User: A tyrosine on a strand of this target, a cold-shock protein from the Vibrio harveyi group, lies at the heart of the site where a nanobody is modelled.
The target sequence is MNGKIERLEGVITSLDQTFGNGGIGYLKDITNKSYFFHARYVDKGGYRMLNVGDKVTFYPIRAKSAMGAGPQARQIKKI
The starting nanobody is QVQLVESGGGLVQPGGSLRLSCVDSRSISNPILMNWYRQAPGKERELVAALFNNGITDYADSVKGRFTISRDNAKNTVYLQMRDLKPEDTAVYYCNLATPRNFGNPPWGQGTQVTVSS

Structure prediction before any mutation:
Amino acid sequence: MNGKIERLEGVITSLDQTFGNGGIGYLKDITNKSYFFHARYVDKGGYRMLNVGDKVTFYPIRAKSAMGAGPQARQIKKI
Amino acid sequence: QVQLVESGGGLVQPGGSLRLSCVDSRSISNPILMNWYRQAPGKERELVAALFNNGITDYADSVKGRFTISRDNAKNTVYLQMRDLKPEDTAVYYCNLATPRNFGNPPWGQGTQVTVSS
Repeated sequence: MNGKIERLEGVITSLDQTFGNGGIGYLKDITNKSYFFHARYVDKGGYRMLNVGDKVTFYPIRAKSAMGAGPQARQIKKI
Repeated sequence: QVQLVESGGGLVQPGGSLRLSCVDSRSISNPILMNWYRQAPGKERELVAALFNNGITDYADSVKGRFTISRDNAKNTVYLQMRDLKPEDTAVYYCNLATPRNFGNPPWGQGTQVTVSS
């Protein structure tokens, strides 16, 4: 993992399944930092199985990029 | 292109209140997710509050019970009501309005400075 972004642990804090491409949500890491995610980035078939309070692992995408969205999560897996 | 204007920042004493406003200057956006983020010098931009179009909200733990996100559909304006302000709330505050077209990379405004100091 040297020189690469580490997978973090987090907890699902909100979900909205009504958005047209399968859903969106937020999760928090252990420092209570929030990350936006789209259902497409949850392990295949996994978004519909998520509930608020579920523990997950994920790769963070940081907000430092001039490309713009706040922190996001990728490769989300339910623990 | 969407152009966001944040306003309502300023200098306030600890324990004080401010209400921030966020307006799409062209009044044409129809957001599905409305966010407030903040960024202090030398730190990463962090989520403060989110309001989903279905009414669900999400708040940073550091602001729960003190900050409220809301929307006035008649004015096409998103608000952040901040109460019991603390020095650690000092930052530039940015709104961010996601639409179906841009939800993965919605544009930012220039932000509004909030400074909490005695």
What surrounds that tyrosine?

Advisor: Target Tyr26 shares a greasy surface with Phe19, Ile24 and Phe36. Binder Leu33, Leu47, Ala50 and Phe52 gather around it, while Asn35 and Tyr37 hydrogen-bond to it. Numbering is sequential along each chain. All structures and outcomes here are predictions, and experiments might disagree.

User: What happens with binder phenylalanine 52 to valine in CDR2, plus asparagine 105 to leucine in CDR3?

Advisor: The variant ranks far worse than the parent sequence, the best design so far. Phe52 spreads across target Ser14, Asp16, Ile24, Gly25 and Tyr26, whereas Asn105 only grazes the Met67 loop. The variant has no reliable placement. Valine may be too short, though either substitution could be responsible.

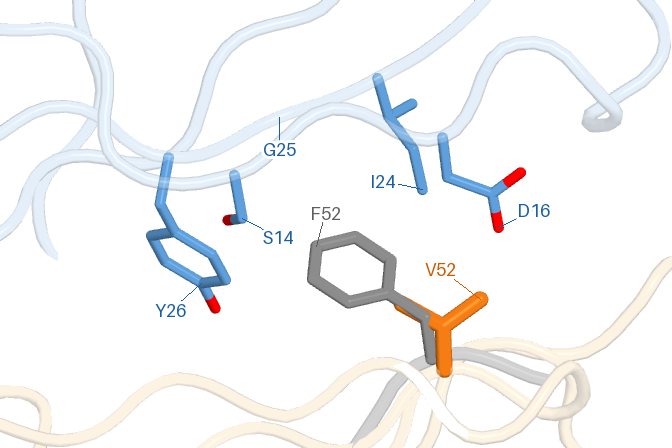
Phenylalanine 52 to valine, overlaid on the earlier pose near target Asp16, Ile24 and Tyr26, with the old side chain gray, the new orange and the target blue. Here and below, any dashes link polar atoms that lie close in one sampled model; some don't hold up in repeat predictions, and the text doesn't count them.

User: And isoleucine 56 to arginine, in CDR2?

Advisor: It underperforms in silico. Ile56 just brushes target Ser14 and Leu15, yet with arginine the binding mode becomes uncertain. A long, charged side chain may be hard to fit here.

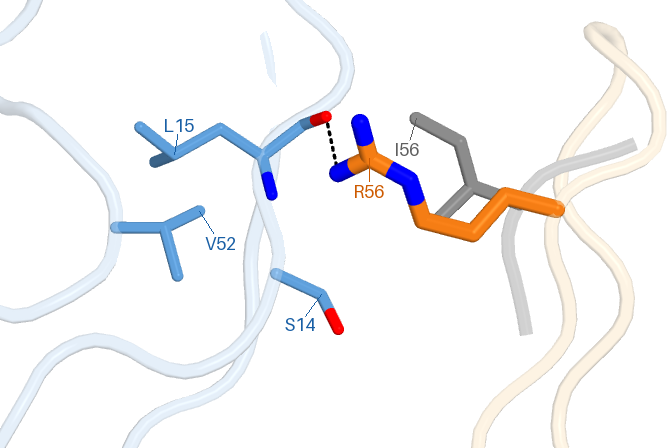
Isoleucine 56 to arginine, near target Ser14 and Leu15.

User: What about proline 100 to glycine with glycine 104 to aspartate, both in CDR3?

Advisor: The pair ranks about level, so the parent sequence stays. The pose changes, and position 100 trades a faint touch on target Phe19 for one on Gly20. Binder Asp104 gives up glycine's backbone hydrogen bond to target Gln72, gaining a hydrogen bond and packing with Tyr41 and a salt bridge to Arg74.

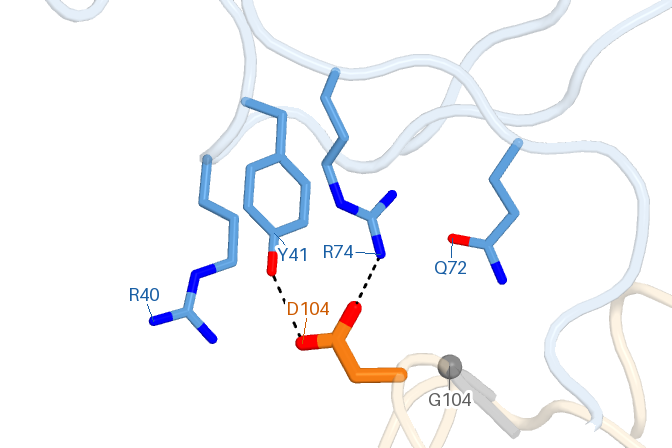
Glycine 104 to aspartate, with target Arg40, Tyr41, Gln72 and Arg74.

User: Tyrosine 59 to threonine in CDR2, with phenylalanine 103 to tyrosine in CDR3?

Advisor: The ranking is essentially unchanged, and neither is kept. Position 59 has no steady contact either way, and both rings at 103 rest against target Phe19, Phe36 and His38, so the hydroxyl seems tolerated. Elsewhere, binder Asp61 loses its hydrogen bond to target Asn32.

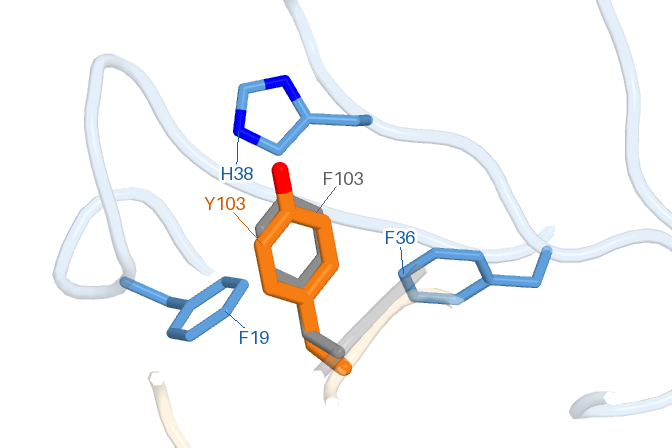
Phenylalanine 103 to tyrosine, beside target Phe19, Phe36 and His38.

User: How about asparagine 35 to histidine in CDR1, with aspartate 58 to glutamate in CDR2?

Advisor: That makes a poorer predicted binder. In the parent sequence, Asn35 hydrogen-bonds to target Tyr26, and Asp58 to Thr13 and Ser14. The variant cannot be placed with confidence. Both replacements are larger and might disturb those bonds, but their effects cannot be separated.

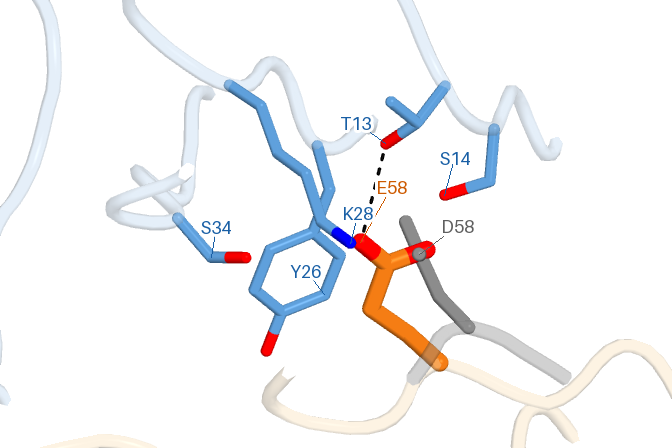
Aspartate 58 to glutamate, near target Thr13, Ser14 and Tyr26.

User: What does phenylalanine 52 to isoleucine do alone?

Advisor: It ranks worse. The ring's broad contact around target Ile24 and Tyr26 gives way to an uncertain pose. Isoleucine is also hydrophobic, so shape probably matters: like valine, it branches right beside the backbone.

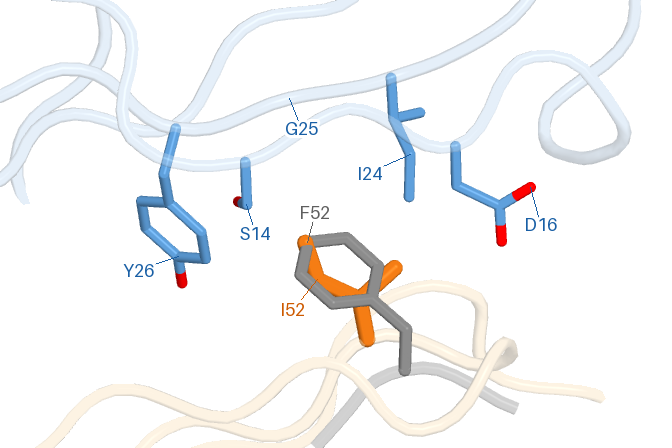
Phenylalanine 52 to isoleucine, near target Asp16, Ile24 and Tyr26.

User: And phenylalanine 52 to isoleucine together with glycine 104 to valine?

Advisor: This variant also underperforms in silico. No dependable pose shows whether position 104 still bonds to target Gln72. Isoleucine is unfavorable by itself, so little can be inferred about the valine.

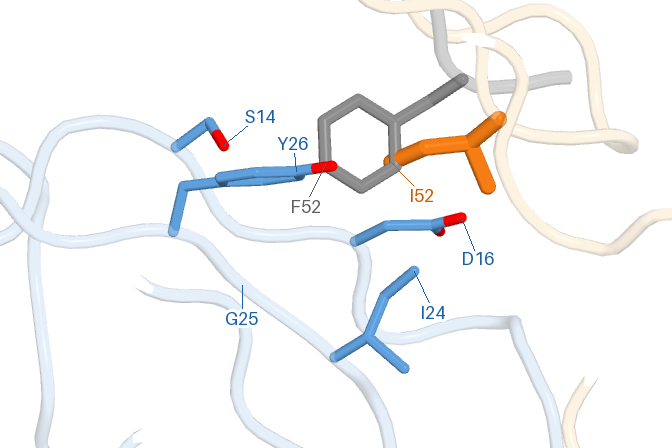
Phenylalanine 52 to isoleucine in the double variant, with target Ser14, Ile24 and Tyr26.

User: What about glycine 104 to phenylalanine?

Advisor: It outperforms the parent sequence in silico and takes its place. The backbone hydrogen bond to target Gln72 survives, and the ring now lies against target His38, Arg40 and Tyr41. It plausibly covers aromatic and arginine surfaces that glycine cannot reach.

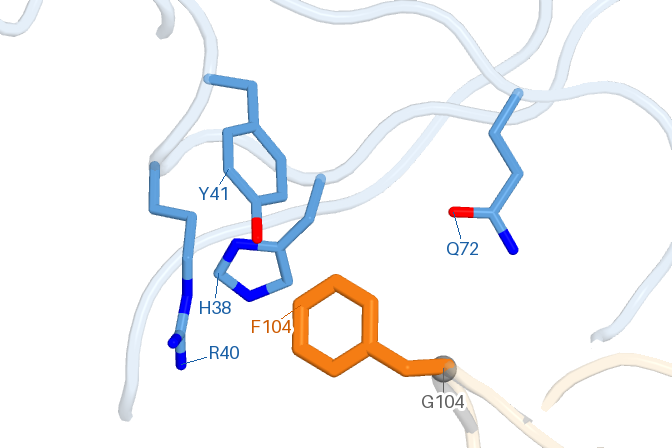
Glycine 104 to phenylalanine, among target His38, Arg40, Tyr41 and Gln72.

User: Isoleucine 56 to glycine, with phenylalanine 104 to glycine?

Advisor: Together they rank worse. Position 56 loses its light touch on target Ser14 and Leu15, and 104 keeps only the bond to Gln72. Reversing the previous gain probably explains at least part of the drop.

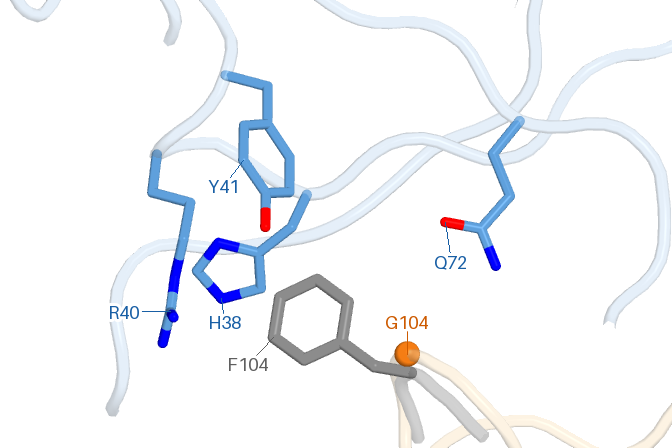
Phenylalanine 104 to glycine, with target His38, Arg40, Tyr41 and Gln72.

User: And phenylalanine 104 to valine?

Advisor: The result is a poorer predicted binder. Valine holds the backbone bond to target Gln72 but loses the contacts with His38, Arg40 and Tyr41, suggesting that a small hydrophobic group lacks the reach.

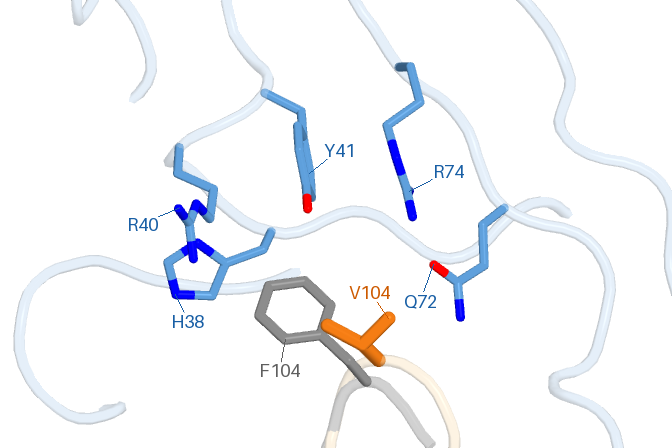
Phenylalanine 104 to valine, near target His38, Arg40, Tyr41 and Gln72.

User: How does phenylalanine 52 to tyrosine fare?

Advisor: It ranks far worse. Only a hydroxyl is added to the ring lying on target Ile24 and Tyr26, yet no trustworthy pose emerges. That group may lack room or a hydrogen-bond partner.

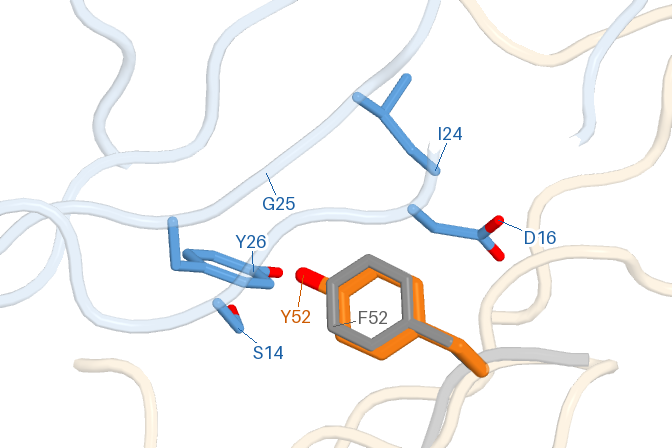
Phenylalanine 52 to tyrosine, overlaid on the earlier pose beside target Asp16, Ile24 and Tyr26.

User: What about isoleucine 32 to lysine, in CDR1?

Advisor: This is a better predicted binder and becomes the parent sequence. Both residues lean on target Phe19, which lysine can do with its hydrocarbon stem. Binder Tyr59 gains a backbone hydrogen bond to target Lys28, while binder Phe52, Asn54 and Phe104 lose packing against target Gly25, Asp16 and His38, respectively. These shifts do not clearly explain the gain.

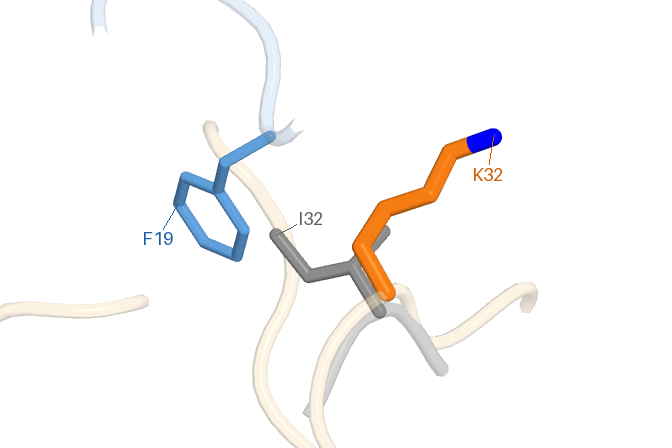
Isoleucine 32 to lysine, beside target Phe19.

User: Aspartate 58 to asparagine?

Advisor: It ranks about the same and is not adopted. Asparagine keeps the hydrogen bonds to target Thr13 and Ser14 and swaps packing on Thr13 for Tyr26, while binder Tyr59 loses its bond to target Lys28. The negative charge appears dispensable.

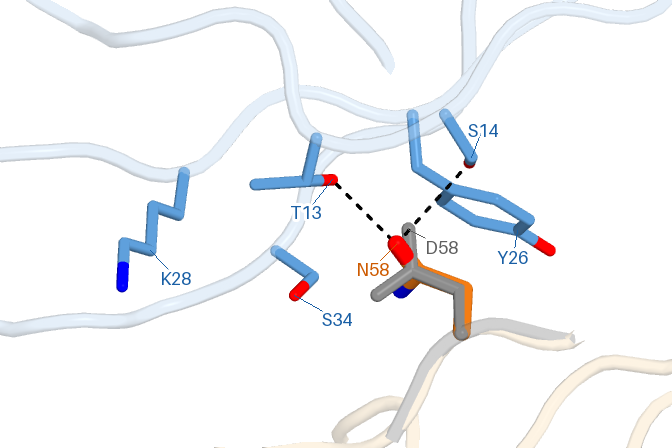
Aspartate 58 to asparagine, with target Thr13, Ser14, Tyr26 and Lys28.

User: And asparagine 54 to aspartate in CDR2, with phenylalanine 104 to alanine?

Advisor: The variant underperforms in silico by a wide margin. In the parent sequence, Asn54 hydrogen-bonds to target Asp16, and Phe104 meets Arg40 and Tyr41. The new pose is unresolved. Facing one acid with another and removing the ring could both contribute.

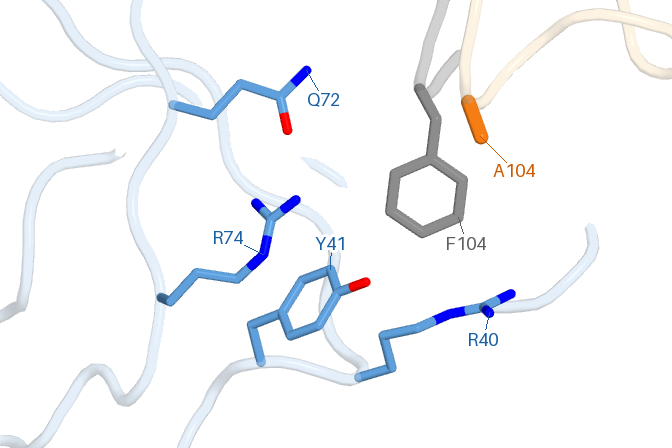
Phenylalanine 104 to alanine, overlaid on the earlier pose near target Arg40 and Tyr41.

User: What about phenylalanine 52 to leucine with isoleucine 56 to threonine?

Advisor: The pair ranks better, and both carry forward. Leu52 lets go of target Ser14 but retains Asp16, Ile24 and Tyr26, while Thr56 skims Ser14 and Leu15 as isoleucine does. Binder Asn53 and Asn54 gain backbone hydrogen bonds to target Asp16, and Asn54 bonds to the Leu15 backbone. Asn54's earlier bond to Asp16 disappears, as does binder Tyr37's to target Tyr26. Leucine, branching farther out than isoleucine, may let the loop settle closer, but neither substitution can take sole credit.

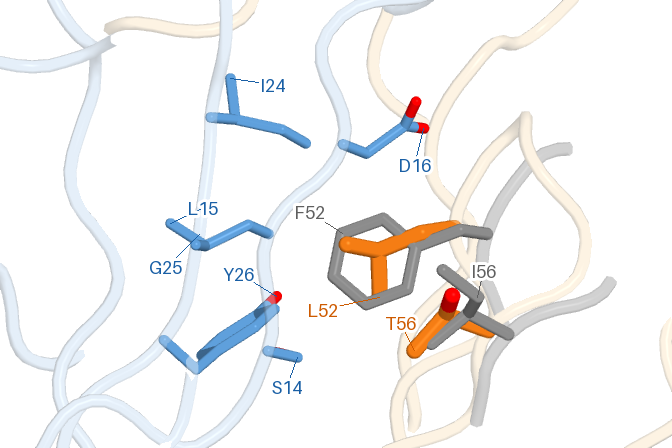
Phenylalanine 52 to leucine and isoleucine 56 to threonine, with target Leu15, Asp16, Ile24 and Tyr26.

User: And leucine 52 to proline?

Advisor: That is a far poorer predicted binder. Leucine's fit against target Asp16, Ile24 and Tyr26 is replaced by an ill-defined pose. Proline has less reach and no backbone NH, so it may also distort CDR2.

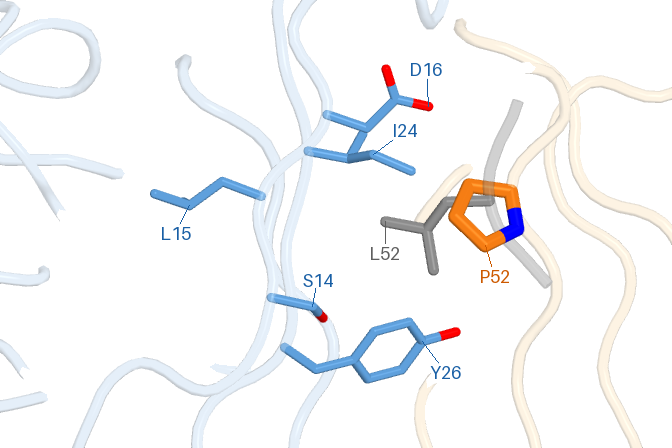
Leucine 52 to proline, overlaid on the earlier pose near target Asp16, Ile24 and Tyr26.

User: How about asparagine 53 to leucine in CDR2, with proline 100 to leucine?

Advisor: This variant ranks far worse. Leu53 keeps the backbone bond to target Asp16 and touches Phe19, but loses asparagine's hydrogen bonds to Thr18. Leu100 still contacts target Phe19 and Gly20, without proline's backbone bond to Asn21. Binder Tyr37 also loses target Pro71, and Glu44 its salt bridge to target Arg62. Added grease seems a poor trade for these polar contacts, though the blame cannot be divided.

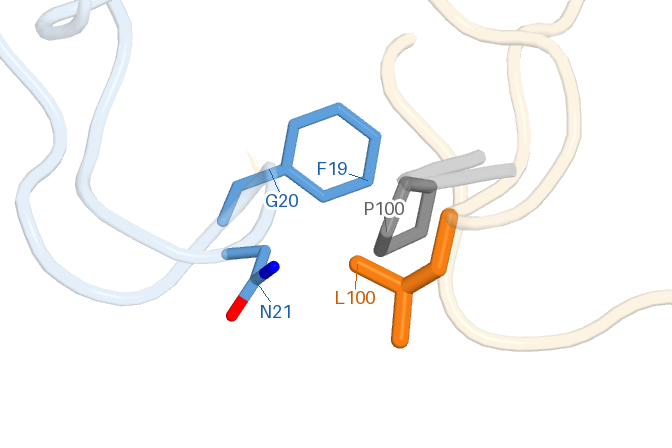
Proline 100 to leucine, beside target Phe19, Gly20 and Asn21.

User: Which design comes out best overall?

Advisor: The one carrying isoleucine 32 to lysine, phenylalanine 52 to leucine, isoleucine 56 to threonine and glycine 104 to phenylalanine. It ranks far better than the start, with a confidently predicted interface.
Its sequence is QVQLVESGGGLVQPGGSLRLSCVDSRSISNPKLMNWYRQAPGKERELVAALLNNGTTDYADSVKGRFTISRDNAKNTVYLQMRDLKPEDTAVYYCNLATPRNFFNPPWGQGTQVTVSS

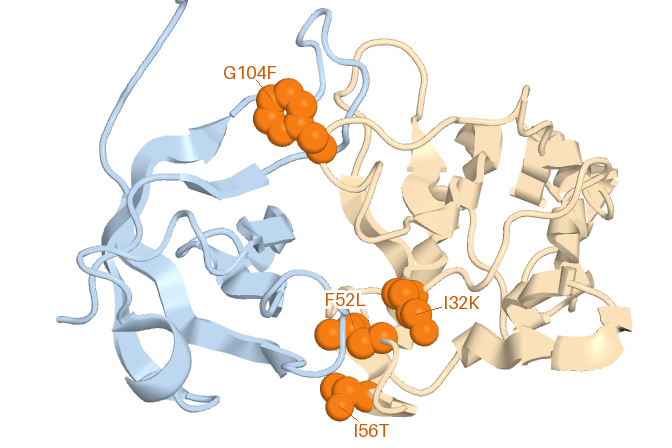
The final complex, with the target pale blue, the binder pale orange and the substituted side chains as orange spheres.

User: So what does this target want from a binder?

Advisor: The predictions favor hydrophobic cover for target Phe19, Ile24, Tyr26 and Phe36, supplied by binder Leu33, Leu47, Ala50, Leu52 and an aromatic ring at 103. Position 52 is selective: phenylalanine suits it, as does leucine alongside Thr56. Lysine is preferred to isoleucine at 32. Phenylalanine beats glycine and valine at 104, although only its backbone bond to target Gln72 persists in the final model.

Around that core, they favor compact polar residues: binder Asn35 for target Tyr26, Asn53 and Asn54 for the stretch from Leu15 to Thr18, and aspartate or asparagine at 58 for Thr13 and Ser14. Binder Glu44 and Asp61 pair with the target's basic Lys33, Arg62 and Lys28.

They disfavor isoleucine, tyrosine, proline and probably valine at 52, and arginine at 56. Enlarging 35 and 58, an acid at 54, and leucines at 53 and 100 also look unfavorable, on evidence from paired substitutions only.